An arginine projects from one helix of the target, a bacterial carrier domain-containing protein, beside a patch of aromatic side chains. The binder is a 119-residue nanobody, numbered sequentially along its chain. All structures and binding effects here are calculated, and only experiments could confirm them.

Target: MPDSEIEPLLDFIRRRLLKQNGVRVDADTPLFERRLIDSINILYLIGYVEKALGRRLTDDEIVMSNFRSARVIATTFLRG

Starting nanobody: QVQLAETGGGLVQPGGARTLSCAASESIDSLFLMGWYRQAPGKPRELVAEISHDGATRYGDSLKGRFTISRDNAANTVNLQMNNLAPEDTALYYCNAFQVVSGRNYDYWGQGTQVTVSS

Modelled complex:
């Protein structure tokens, strides 16, 4: 069964958010270790999720533990 | 299909200013990201500026704060104000849109508009 929500999110992270070439990111890569994602990039992750859902996220949903990897983001928000 | 049309390119003297506009065939509010990339001959395409649907912006590292991106919802355009232009800014400038729809990402590109800064 394909992870249809994870791969588009990984594509976005890889092509638009990563600052450093040659860094591999997969579904379980911790996004906020090794400075892969900074504060501006978290806004882009939130915006991506909001666009994918068609609604705004609440303050309770916008917590670091929900955004720690692509798998967590997809599992928490995008498996509908 | 989203179509993007760039205007505003041309020949500019060093130190000059120019505004590029990108018109979209559907509401810019429906697009997640819009922005400008540029490519000089023999070089890779690079980010110039990008703005999200809710107003967040990002700029390429080499621009030294000379460029500003903005949205004009009334005109349905995304605009790039370029100031203090130098010969190094000579390039083909492309409008880009990135759309996110239910598990799918779409990239759209304009045909590009040439900006040439005389040496």
């Amino acid at each position: 069964m394909p992870d249809s929500e994870i791969e588009p999110l990984l594509d976005f992270i890889r092509r638009r958010l990563l600052k450093q070439n040659g860094v591999r990111v997969d579904a379980d890569t911790p996004l906020f270790e090794r400075r892969l994602i900074d504060s501006i990039n978290i806004l882009y992750l939130i915006g991506y999720v909001e666009k994918a859902l068609g609604r705004r996220l609440t303050d309770d949903e916008i917590v670091m533990s929900n955004f720690r990897s692509a798998r967590v983001i997809a599992t928490t928000f995008l498996r509908g | 299909q989203v179509q993007l049309a760039e205007t505003g390119g041309g020949l500019v003297q060093p130190g000059g200013a120019r505004t590029l506009s990108c018109a979209a065939s559907e509401s810019i509010d429906s697009l997640f990201l819009m922005g400008w990339y540029r490519q000089a001959p023999g070089k890779p395409r690079e980010l110039v500026a990008e703005i999200s649907h809710d107003g967040a912006t990002r700029y390429g590292d080499s621009l030294k704060g000379r460029f500003t991106i903005s949205r004009d919802n009334a005109a349905n355009t995304v605009n790039l104000q370029m100031n203090n232009l130098a010969p190094e800014d000579t390039a083909l400038y492309y409008c880009n849109a990135f759309q996110v729809v239910s598990g799918r990402n779409y990239d759209y590109w304009g045909q590009g508009t040439q900006v040439t800064v005389s040496s």

That arginine, target R16, is initially surrounded by binder Y37, E50, R58, N96, F98 and D107. Binder F32, L33 and V100 cover the neighboring patch, which includes target F12, Y44 and Y48. Each round is compared with the baseline, the best design so far.

## Round 1

D54E and G103F together are predicted to stabilize the complex. In CDR2, the longer E54 reaches a salt bridge with target R56, though it remains near the like-charged target E50. In CDR3, G103 only grazes target P8, whereas F103 lies against target Y48, A52, L53 and L78. Binder S102 also gains a backbone hydrogen bond to target A52. Either the charge pair or the buried ring could account for the gain, and both replacements enter the baseline.

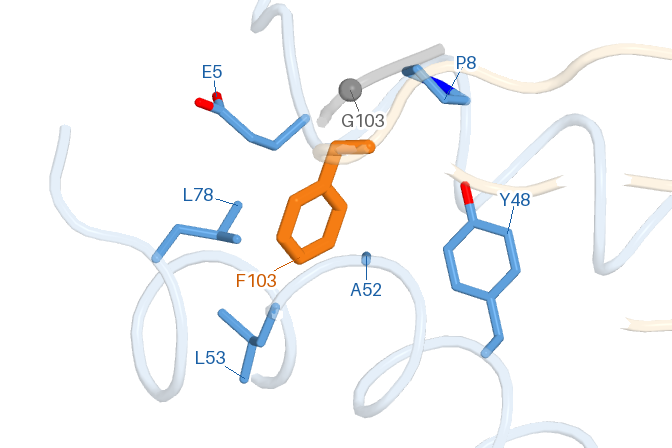
G103F near target Y48, A52, L53 and L78, with the old side chain gray, the new one orange and target residues blue. Each close-up shows one of several predicted models, with close polar atoms joined by dashes; the text counts only contacts that most of the models share.

## Round 2

F32L, in CDR1, comes out ahead in the prediction. Leucine keeps the ring's contacts with target F12, G47, Y48 and K51 but gives up Y44, which binder S52 now touches. Backbone hydrogen bonds from binder A56 and S102 disappear, so the contacts alone do not explain the gain. A smaller hydrophobic group may simply fit better. L32 is carried forward.

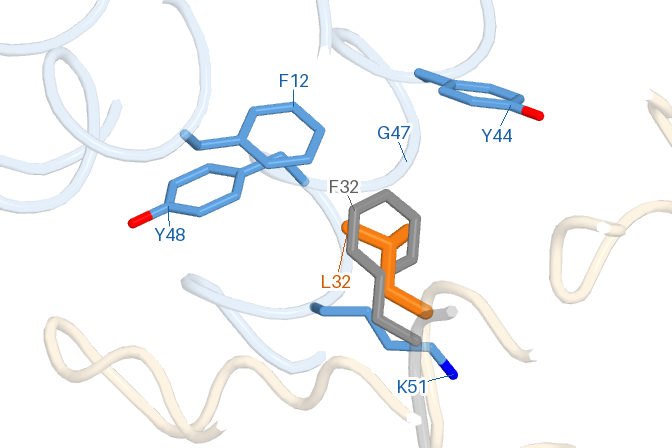
F32L among target F12, Y44, G47, Y48 and K51.

## Round 3

N105R is predicted to destabilize the complex severely. N105, in CDR3, rests against target P8 and Y48 and hydrogen-bonds to D11, Y48 and the P8 backbone. The arginine variant cannot be placed reliably, perhaps because its long side chain overruns a space suited to a compact amide.

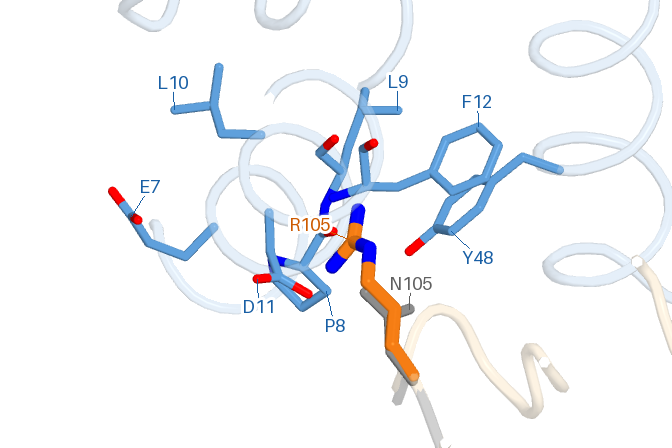
N105R laid onto the earlier design's pose, near target P8, D11 and Y48.

## Round 4

With L32A and D107Y, the design falls far behind in the prediction. A32 merely brushes target K51, giving up leucine's hydrophobic contacts. In CDR3, Y107 trades salt bridges with target R15 and R16 for a hydrogen bond to D11. Binder F98 also loses target R16, and N105 its bond to D11. Either the lost packing or the lost charge could be responsible.

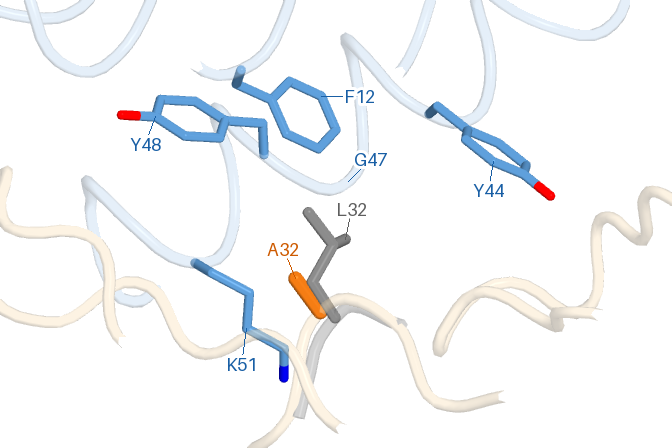
L32A beside target F12, G47, Y48 and K51.

## Round 5

L32E with F98M is predicted to destabilize the complex strongly. E32 still meets target G47, Y48 and K51 but loses F12, and it brings a charge to a largely nonpolar patch. M98, in CDR3, keeps target F12 and Y48 but lacks the ring's contact with R16. New contacts from binder L33, A56 and R58 apparently do not compensate.

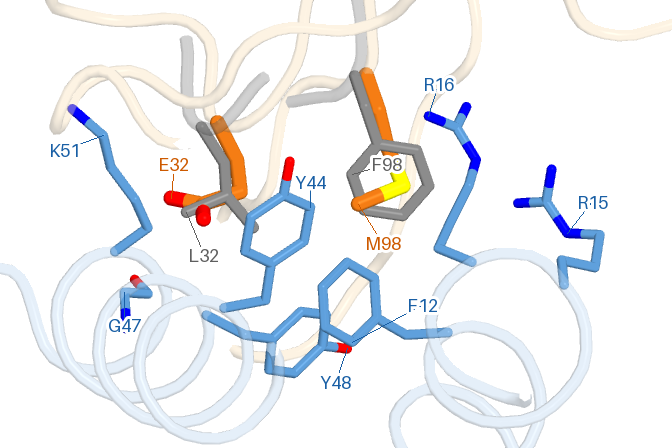
L32E and F98M near target F12, R16, Y48 and K51.

## Round 6

E50I, R58F, N96E and F98I leave the design far behind in the prediction, with no dependable binding geometry. All four original residues engage target R16: binder E50 by a salt bridge, R58 through the target backbone, N96 by a hydrogen bond and F98 by packing. Disturbing this whole cluster is a plausible cause, though no single replacement can be blamed.

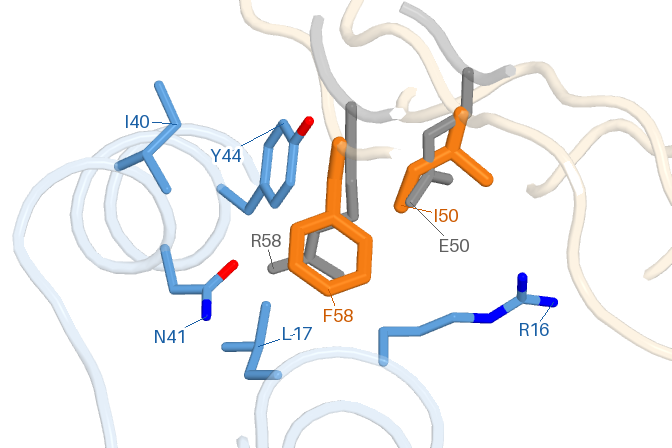
R58F and E50I near target R16, N41 and Y44.

## Round 7

The combination D29E, L33V, E50P and N105D is predicted to be highly destabilizing, and its pose is unresolved. In the baseline, D29 makes a backbone hydrogen bond with target K51, while L33 and binder E50 both meet target R16 and Y44. Proline cannot supply the salt bridge and may distort the strand, and D105 would put an acid near target D11.

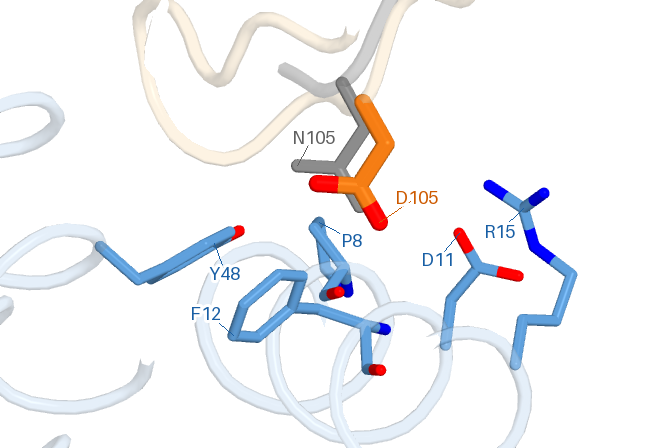
N105D laid onto the earlier design's pose, near target P8, D11 and Y48.

## Round 8

L32F, S52Y, S102T and F103V come out far behind in the prediction. F32 regains target Y44, and Y52 in CDR2 adds packing and a backbone hydrogen bond at target L43. T102 stays marginal, while V103 touches target E5 and L78, as F103 now does. Binder D29 loses its bond to target K51, and N105 its packing against P8. Two added rings around Y44 might crowd the interface, but the contacts give no clear answer.

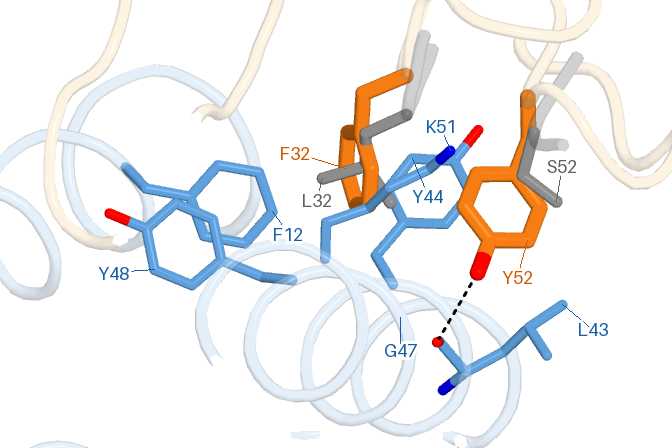
L32F and S52Y around target L43, Y44 and Y48.

## Round 9

D107R alone is predicted to destabilize the complex sharply, and no trustworthy pose emerges. The aspartate pairs with target R15 and R16, so reversing its charge probably turns attraction into repulsion.

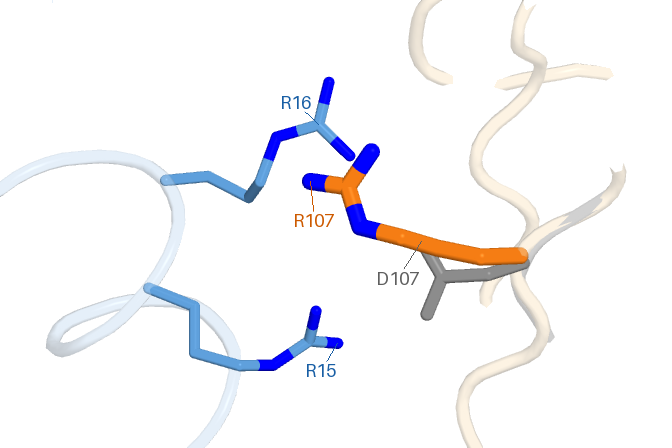
D107R laid onto the earlier design's pose, beside target R15 and R16.

## Round 10

E54D, V100T, F103S and N105S put the design far behind in the prediction, without a credible pose. The replacements shorten the acid that reaches target R56, add a hydroxyl where V100 meets target Y48, K51 and A52, remove the ring against L78 and shrink the hydrogen-bonding residue at 105. Their effects cannot be separated.

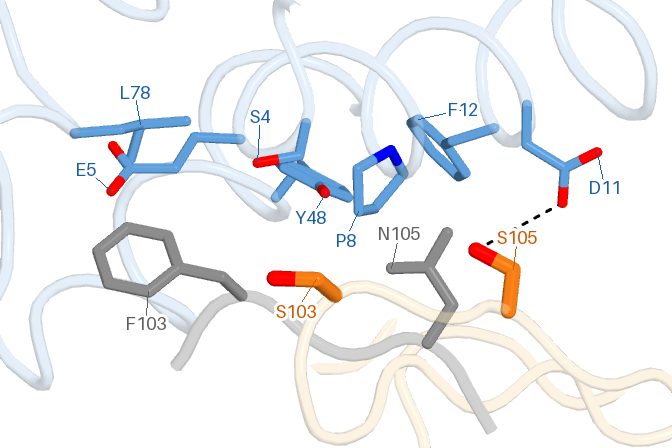
N105S and F103S near target E5, P8, D11, Y48 and L78.

## Round 11

For N105Y, the prediction is a large destabilization. Tyrosine contacts target P8 and hydrogen-bonds to D11, and binder F103 picks up target G80. However, the asparagine's bonds to Y48 and the P8 backbone are gone, which suggests that these matter more than added bulk.

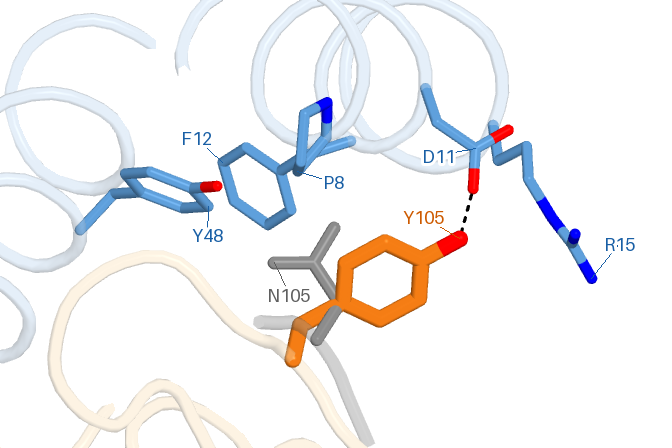
N105Y beside target P8, D11 and Y48.

## Round 12

E54D, A56S, F103Y and N105S finish far behind in the prediction, with the binder's placement uncertain. S56 and Y103 add hydroxyls where the baseline has nonpolar contacts with target Y44 and L78, respectively. E54D and N105S recur from round 10 and may contribute, but neither is tested alone.

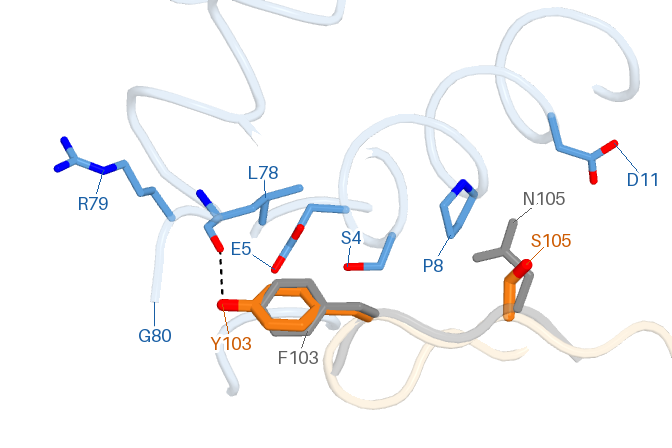
F103Y and N105S near target E5, P8, D11 and L78.

## Round 13

L32F, E54D, A56G and S102G are predicted to destabilize the complex. F32 touches the same residues as leucine, while D54 loses the salt bridge to target R56, presumably for lack of reach. G56 and binder S52 fall away from target Y44, and G102 remains peripheral. The decline is consistent with a looser hold by CDR2.

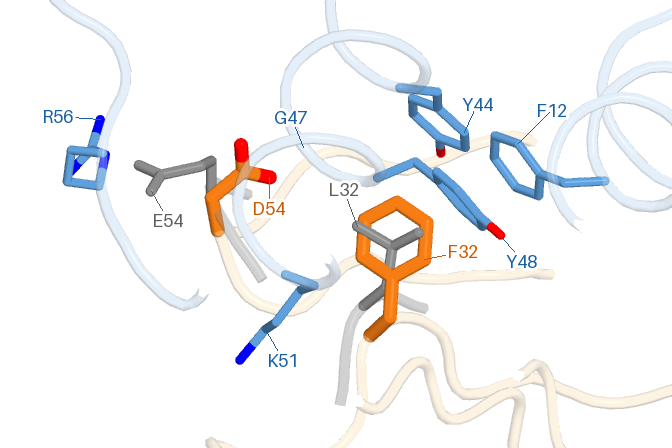
L32F and E54D with target F12, Y48, K51 and R56.

## Round 14

F103K comes out about level in the prediction. Lysine loses the ring's contact with target E5 but still lies along L78 and hydrogen-bonds to its backbone. Binder N105 no longer leans on target Y48. A long aliphatic stem with a polar tip can apparently stand in for the ring, though the baseline keeps F103.

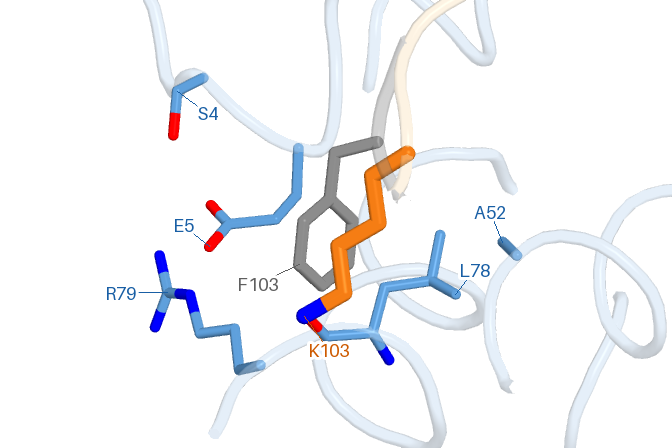
F103K near target E5 and L78.

## Round 15

S52T, H53Y, V101L and S102L move the design ahead in the prediction. In CDR2, T52 keeps target Y44, while Y53 retains histidine's contact with K51, extends to G47 and hydrogen-bonds to target E50. In CDR3, L101 only skims target A52, but L102 settles against L78, which serine did not reach. These additions seem to outweigh binder F98 losing target Y48 and N105 losing its P8 packing and D11 bond. All four replacements join the baseline, with the credit undivided.

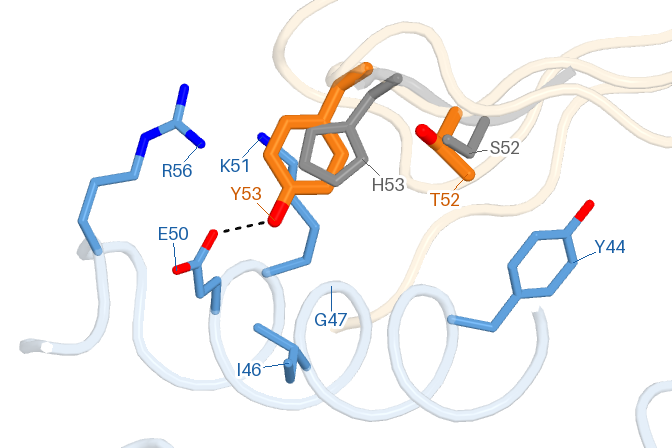
H53Y and S52T near target Y44, G47, E50 and K51.

## Round 16

S30R is predicted to leave stability essentially unchanged. At this CDR1 position, serine and arginine alike hardly reach target K51, so the baseline keeps S30.

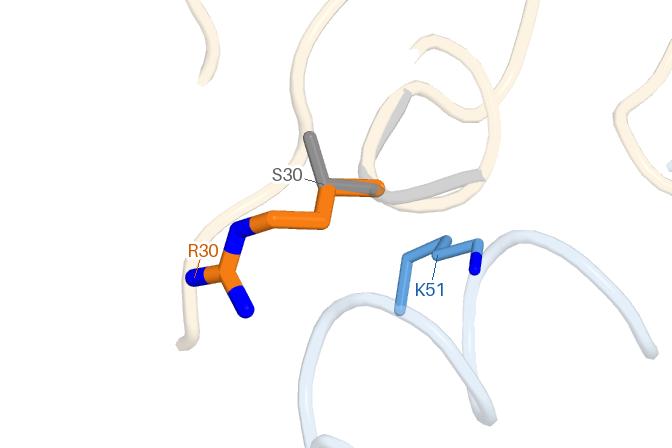
S30R beside target K51.

## What the target asks of a binder

The best design is that of round 15, carrying F32L, S52T, H53Y, D54E, V101L, S102L and G103F. It comes out far ahead of the start in the prediction, with a confidently modelled interface.

Final nanobody: QVQLAETGGGLVQPGGARTLSCAASESIDSLLLMGWYRQAPGKPRELVAEITYEGATRYGDSLKGRFTISRDNAANTVNLQMNNLAPEDTALYYCNAFQVLLFRNYDYWGQGTQVTVSS

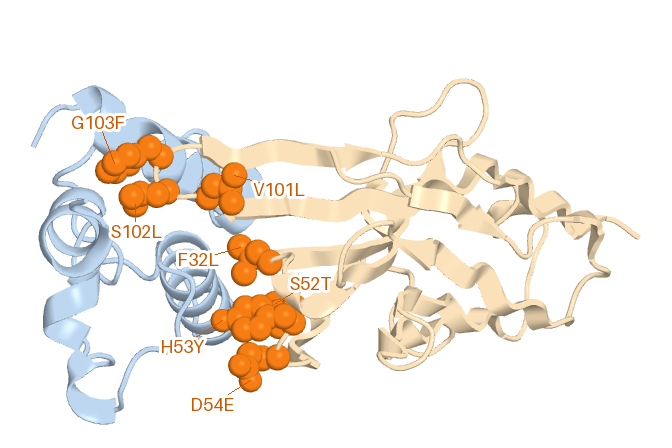
The final complex, with the target pale blue, the binder pale orange and side chains that differ from the start as orange spheres.

The predictions favor surrounding target R16 with acids at binder 50 and 107, hydrogen-bonding partners at 58 and 96, and a ring at 98, although only 107 is tested alone. Against target F12, G47, Y48 and K51, they prefer leucine to phenylalanine at binder 32, with nonpolar L33 and V100 covering Y44 and Y48. At 105 they favor a compact asparagine that bonds to target Y48 and the P8 backbone.

Around the edges, with support only from combined replacements, they favor a small residue at 52, tyrosine at 53, glutamate at 54 to reach target R56, and leucine at 102 against target L78. Position 103 accepts phenylalanine or lysine along that same leucine. The clearest things to avoid are a positive charge at 107 and a bulky side chain at 105, along with combinations that strip away the partners of target R16 or the hydrophobic contact at binder 32.